The starting design was a 73-residue helical minibinder set against a bacterial CENP-V/GFA domain-containing protein. Nothing was assayed: the structures and every effect on binding are model predictions.

Target sequence: MVRGSCLCGAVRFEIDQVRALTHCHCANCRKLTGAAFATYAHVDADKFRFVAGEDMTVAYESAPGSFRHRCKTCGCLTPGKASYLPTVSIPAGLLDDDPDVRPRLHVFTSSRAPWWTIQDDLPQHEKWVPGYEPKS

Starting binder sequence: GSMTPKELLEKQIELAKEIKEKSKNPEIIKKAEDFLEIEKEKLKEGATKEEVVLIAYSFHYYVMHDYEDELRQ

Backbone model:
């Protein structure tokens, strides 16, 4: 079990298992975090639960069905679920325990910050890894 | 609450129709049409959970992500 929390502790959650960690360099993620890239933990929705403060979050609808959530007290980006995805995306910096998985790759490097260079040897993808076809 | 594979496909279809109608970018419209066709077919056939997950992520990163960028501009 992996625990997580926002900066002020009002929003708290528990995770049975983290599926993967990924680094996203897209413009939305850079603006949302103010960082060179965002690291997300991907968790199946049935393996994630709020234990406090779900009602302490505010949502920003960046596109229909796509919501970004923040703690209304401290402003931390908090776990969010798009209405069309079966997983929860969690900013990895909110994890209070080691998830026992490590980042696997970088996505959307075509939008990377011009002032920072990737220093690891993980796979880099200009956009997403698989095609849009289910079987390819 | 987690959604069922059927509920996820139905939500994706709803959003793909909205994007097809409202986007001003022909490339995004074409991608939305492609996914709409796939999603409707899988809804009729009955898709496995893994098929729905793959479709959902591909829709998110190839259609919704681009549409978010369009709306931000």
């Amino acid at each position: 079990m992996v625990r997580g929390s926002c900066l002020c502790g009002a929003v708290r959650f528990e995770i049975d298992q983290v599926r993967a960690l990924t680094h996203c360099h897209c413009a939305n993620c850079r603006k949302l975090t103010g960082a060179a890239f965002a690291t997300y933990a991907h968790v199946d929705a049935d393996k994630f639960r709020f234990v406090a403060g779900e009602d302490m979050t505010v949502a920003y609808e960046s596109a229909p069905g796509s919501f970004r959530h923040r703690c209304k007290t401290c402003g931390c980006l908090t776990p969010g679920k798009a209405s069309y995805l079966p997983t929860v995306s969690i900013p990895a910096g909110l994890l209070d325990d080691d998830p026992d998985v490590r980042p696997r790759l970088h996505v959307f490097t075509s939008s990377r910050a011009p002032w920072w260079t990737i220093q690891d040897d993980l796979p880099q993808h200009e956009k997403w890894v698989p095609g849009y076809e289910p079987k390819s | 609450g987690s959604m069922t594979p059927k509920e996820l496909l139905e939500k994706q279809i709803e959003l793909a129709k909205e994007i097809k109608e409202k986007s001003k970018n022909p490339e995004i419209i074409k991608k939305a049409e492609d996914f709409l066709e796939i999603e409707k077919e899988k809804l009729k056939e009955g898709a496995t959970k893994e098929e729905v997950v793959l479709i959902a992520y591909s829709f998110h990163y190839y259609v919704m992500h681009d549409y978010e960028d369009e709306l931000r501009q």

The binder's third helix made most of the contacts. Its Tyr57, Phe59 and His60 lay along the target's 84–87 stretch, its Tyr61 and Tyr62 met target Trp128, and its Glu68 formed a salt bridge with target Arg68. The first helix rested on the target loops around Pro64 and Tyr84, while the second reached target Tyr132. Each variant was built on the best design so far, the incumbent, and compared with it.

The first variant was V53Y/D69E. In the third helix, Val53 had packed against target Pro86, and Asp69 had only grazed target Asn28. The pair was predicted to strengthen binding greatly and became the incumbent. Tyr53 spread across target Arg19, Pro86 and Thr87, and binder Glu50 gained a salt bridge to that arginine, while Glu69 held no lasting contact. The broad ring plausibly covered surface that valine could not reach, although neither replacement was tried alone.

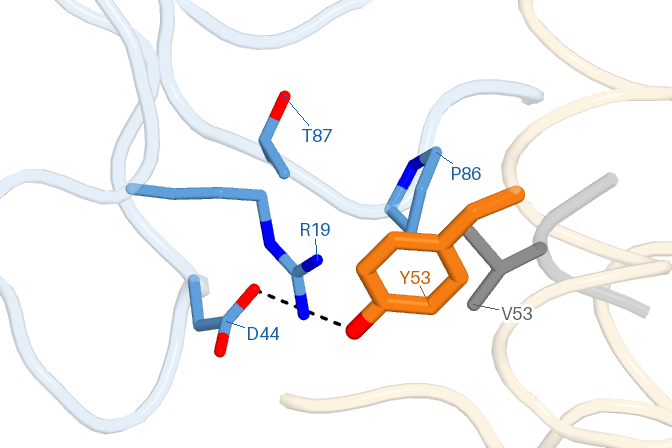
V53Y beside target Arg19, Pro86 and Thr87, with the old side chain gray, the new one orange and target residues blue. Only one of the repeated predictions is pictured each time, with dashes for its possible hydrogen bonds; the text goes by what most predictions agree on, which may be fewer bonds.

Y57M replaced a third-helix tyrosine that hydrogen-bonded to target His42 and Thr87 and lay against His42, Leu85, Pro86 and Trp128. The result was a large predicted loss. Methionine kept only the Trp128 contact. With neither a ring nor a hydroxyl, it probably could not serve a site that offered both nonpolar surface and polar partners.

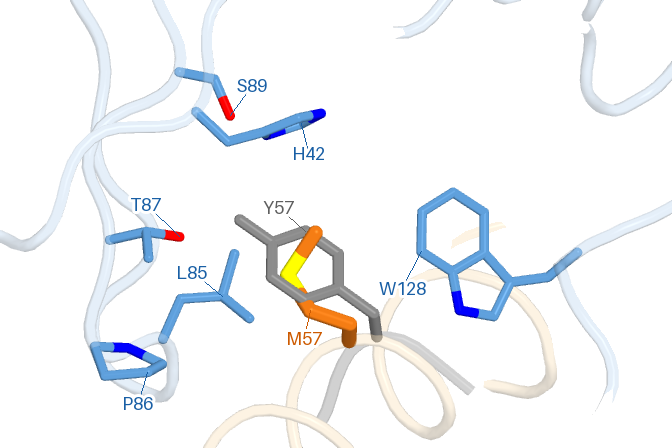
Y57M among target His42, Leu85, Pro86, Thr87 and Trp128.

L15Y/E18R changed the first helix, where Leu15 touched target Pro64 and Tyr84 and Glu18 rested on Pro64. This variant was predicted to weaken binding. Tyr15 added contacts with target Gly65 and Ser83, including a hydrogen bond to the serine, but Arg18 hardly reached Pro64. The lost packing may have outweighed the additions, though the two effects could not be separated.

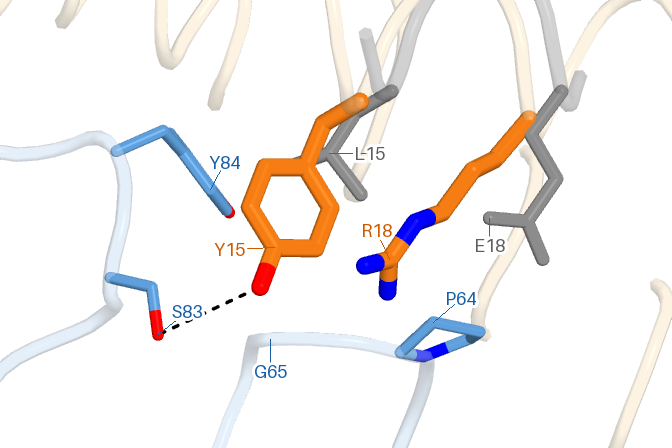
L15Y/E18R near target Pro64, Gly65, Ser83 and Tyr84.

Y62V/L71S altered two third-helix residues: Tyr62 lay against target Lys127, Trp128, Glu133 and Pro134, and Leu71 against target Ala63. Predicted binding fell sharply. Both smaller side chains made only glancing contact, and binder Lys31 and Asp34 lost their hold on target Pro134 and Lys135. The tyrosine may have supported the target's C-terminal loop, but the shortened residue at 71 could also have contributed.

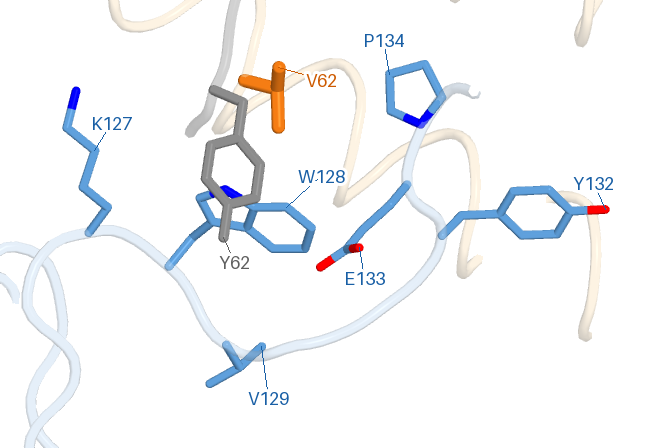
Y62V beside target Lys127, Trp128, Glu133 and Pro134.

In L54W/Y57R, the old third-helix leucine had packed against target Trp128 and Tyr132, and Tyr57 had spanned the site from target His42 to Thr87. A large loss was predicted. Trp54, despite its size, only brushed the target. Arg57 kept the His42 hydrogen bond and touched Trp128 but gave up Leu85, Pro86 and Thr87. A poorly fitting tryptophan and a flexible, charged substitute for the ring were both plausible causes.

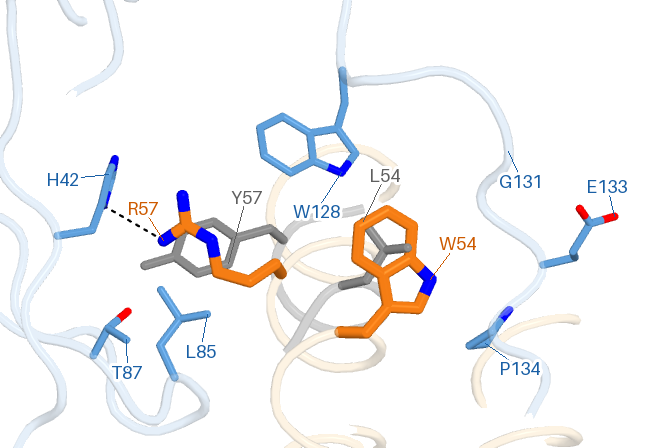
L54W/Y57R near target His42, Leu85, Thr87, Trp128 and Glu133.

L54I made a subtler change to the leucine that touched target Trp128 and Tyr132. It was predicted to weaken binding. Ile54 reached only Tyr132, and binder Ser58 lost a hydrogen bond to Trp128. Isoleucine has the same volume as leucine but branches nearer the backbone, which suggested that shape mattered here as well as hydrophobicity.

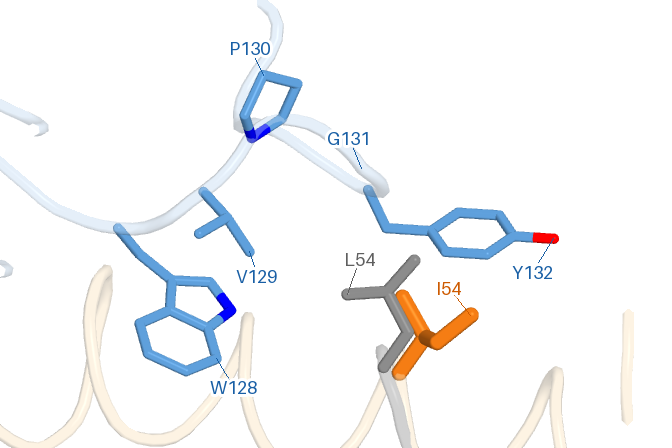
L54I beside target Trp128 and Tyr132.

S2N lay in the binder's N-terminal loop, where serine had skimmed target Ala45 and Asp46. Predicted binding was essentially unchanged, and the incumbent stayed. Asn2 packed against Asp46 and hydrogen-bonded to its side chain and backbone. Such bonds at a chain end may do little more than replace bonds to water.

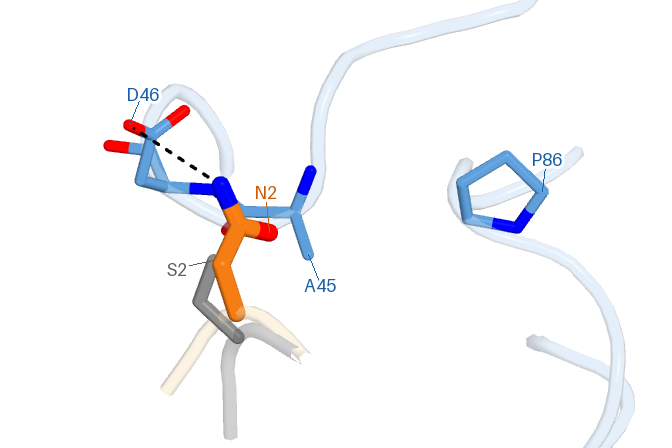
S2N near target Ala45 and Asp46.

Y53K/Y62V replaced two tyrosines, one covering target Arg19, Pro86 and Thr87, the other lying on target Lys127, Trp128, Glu133 and Pro134. Together they were predicted to weaken binding greatly. Lys53 formed a salt bridge with target Asp44 but brought positive charge close to Arg19. Val62 again scarcely met Trp128, and the second helix again lost Pro134 and Lys135. Either charge repulsion or lost aromatic packing could have been responsible.

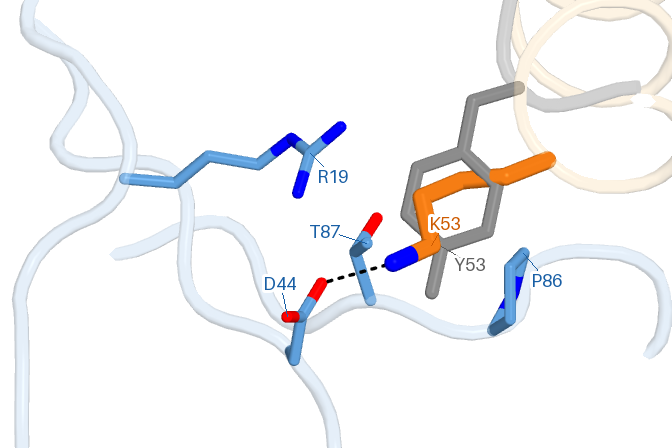
Y53K among target Arg19, Asp44, Pro86 and Thr87.

L8F/E68L involved both the first and third helices. Leu8 had touched target Leu85 and Pro86. Glu68 had hydrogen-bonded to target Asn28, Ser62 and Ser66, packed against Ser62 and Ala63, and paired with target Arg68. The variant gave a large predicted loss. The complex could not be placed reliably, so no new contacts could be read. Leucine cannot make the glutamate's polar bonds, which offered one explanation, but crowding by Phe8 remained possible.

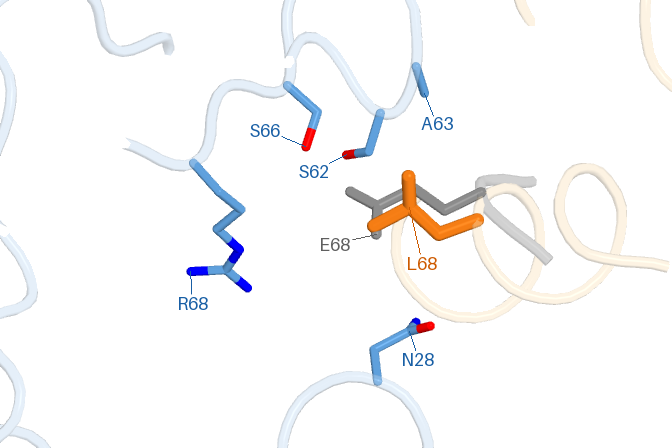
E68L with target Asn28, Ser62, Ser66 and Arg68.

I38T replaced a second-helix isoleucine that rested on target Tyr132. Binding was predicted to weaken substantially. Thr38 touched target Pro134 instead, while binder Lys31 and Asp34 lost their contacts with Pro134 and Lys135. The larger nonpolar side chain had probably helped seat the target's C-terminal loop against this helix.

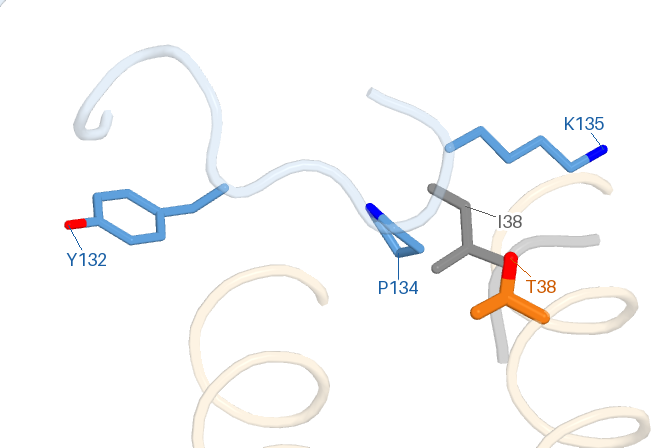
I38T near target Tyr132, Pro134 and Lys135.

Y57F/E68D removed the hydroxyl that bonded to target His42 and Thr87 and shortened the glutamate that reached target Asn28, Ser62, Ser66 and Arg68. The predicted loss was large. Phe57 retained much of the packing but neither hydrogen bond. Asp68 still bonded to Ser62, yet lost the other hydrogen bonds and the salt bridge. Preserving a ring and a charge apparently did not suffice, though the cost of each replacement was unknown.

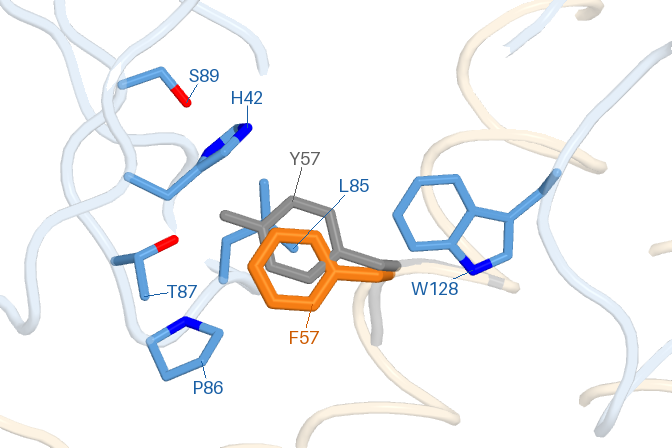
Y57F among target His42, Leu85, Pro86, Thr87 and Trp128.

Y53K was then tried alone, removing the ring from target Arg19, Pro86 and Thr87. It was predicted to weaken binding markedly. Lysine again paired with target Asp44 while sitting near Arg19, and of the former packing only Pro86 remained. This replacement was therefore sufficient for a large predicted loss, probably because one salt bridge could not offset lost surface and a nearby like charge.

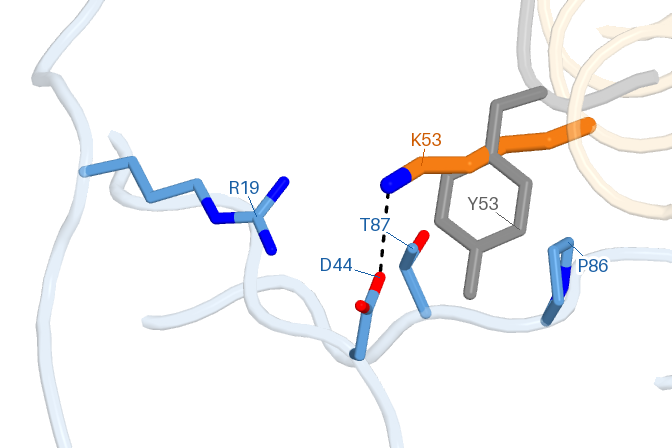
Y53K alone, beside target Arg19, Asp44, Pro86 and Thr87.

Y61L/R72Y changed a third-helix tyrosine lying on target Val107, Phe108 and Trp128, and an arginine hydrogen-bonded to target Asn28. A steep predicted loss followed. Leu61 no longer reached Val107. Tyr72 traded Asn28 for packing and hydrogen bonds with target Tyr60 and Ser62, and several more distant contacts disappeared. Leucine may have underfilled the aromatic patch, but the pairing left that uncertain.

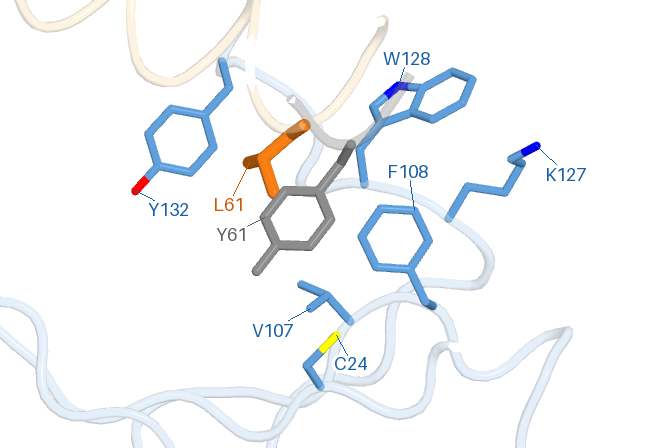
Y61L against target Val107, Phe108 and Trp128.

Y57M/E68Q revisited the tyrosine bonded to target His42 and Thr87 and the glutamate paired with target Arg68. Predicted binding was much weaker. Met57 again touched only Trp128, and neutral Gln68 lost the salt bridge, keeping Ser62 as its sole hydrogen-bond partner. Because Y57M alone had already given a large predicted loss, this said little about the glutamine.

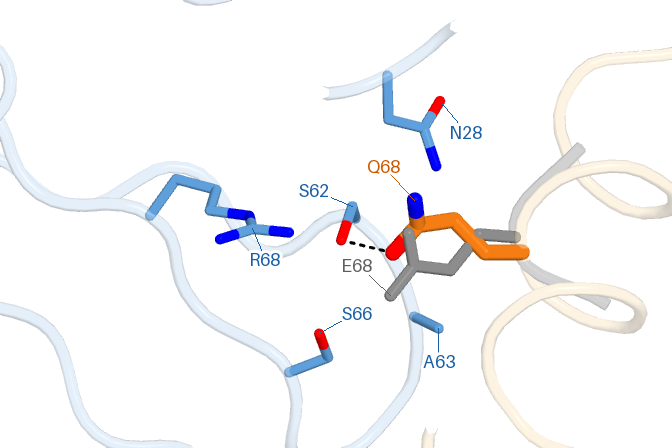
E68Q near target Asn28, Ser62, Ser66 and Arg68.

E50I replaced the third-helix glutamate that formed a salt bridge with target Arg19. This was predicted to weaken binding greatly. Ile50 found no stable partner, and binder Tyr53 also lost its contact with the arginine. The glutamate likely both balanced Arg19's charge and held it against the tyrosine ring.

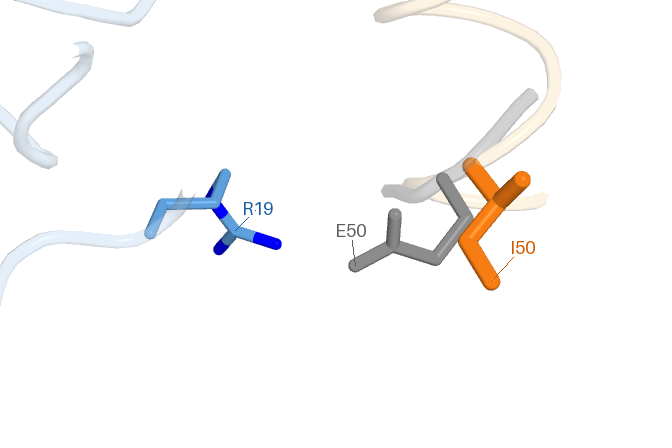
E50I beside target Arg19.

A56S added a hydroxyl to a third-helix alanine that lay at the fringe of target Tyr84, Leu85 and Pro86. It gave a predicted gain and became the incumbent. Ser56 touched those residues just as lightly. Binder Leu8 regained contact with Tyr84, and binder Gln12 bonded to the Tyr84 backbone, but both changes had also appeared in variants predicted to bind less well. The contacts therefore did not explain the gain.

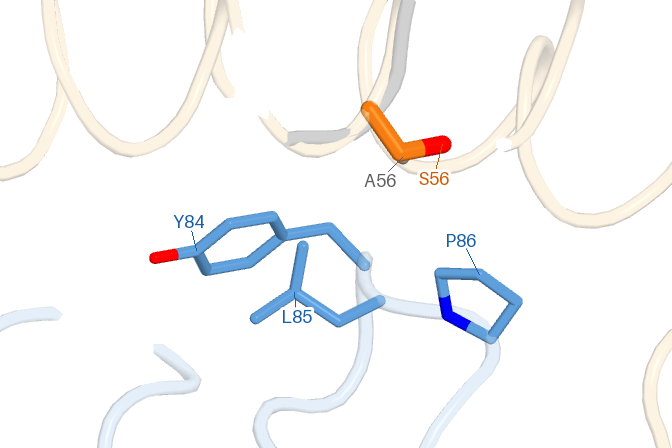
A56S near target Tyr84, Leu85 and Pro86.

Y57M was repeated with Ser56 in place, where the tyrosine still bonded to target His42 and Thr87 and touched Leu85, Pro86 and Trp128. Once more, a large loss was predicted. Methionine retained only Trp128, suggesting that the neighboring serine had not eased the need for a hydroxyl-bearing ring.

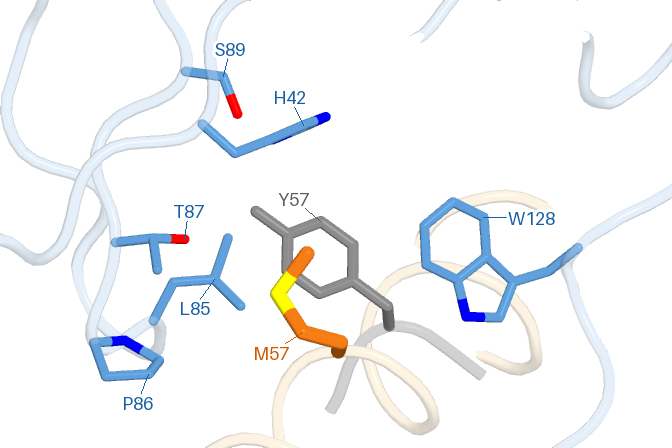
Y57M in the Ser56 design, among target His42, Leu85, Pro86, Thr87 and Trp128.

The best design overall carried V53Y/A56S/D69E. It had a confidently modelled interface and was predicted to bind far more strongly than the starting design.

Final binder sequence: GSMTPKELLEKQIELAKEIKEKSKNPEIIKKAEDFLEIEKEKLKEGATKEEVYLISYSFHYYVMHDYEEELRQ

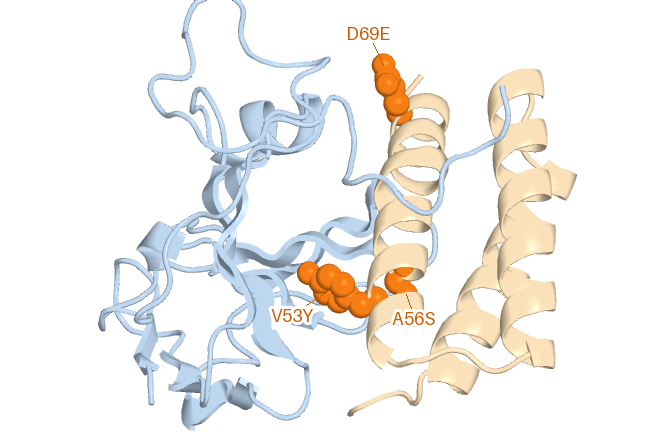
The final complex, with the target pale blue, the binder pale orange and side chains differing from the start as orange spheres.

For this target, the predictions favored a third helix that combined aromatic packing with well-placed polar groups. Single replacements supported tyrosine at binder position 57, bonding to target His42 and Thr87, and glutamate at 50 with tyrosine at 53, both engaging target Arg19. They also supported leucine at 54 and isoleucine at 38 against target Tyr132, and serine at 56 for reasons that remained unclear.

Paired replacements gave less certain support for tyrosines at binder positions 61 and 62, near target Trp128, and for a full-length, charged glutamate at 68 reaching target Arg68. The predictions argued against removing these rings, placing positive charge beside target Arg19, or stripping polar groups from side chains that had partners. Extra hydrogen bonds at the edge of the interface did not in themselves bring a predicted gain.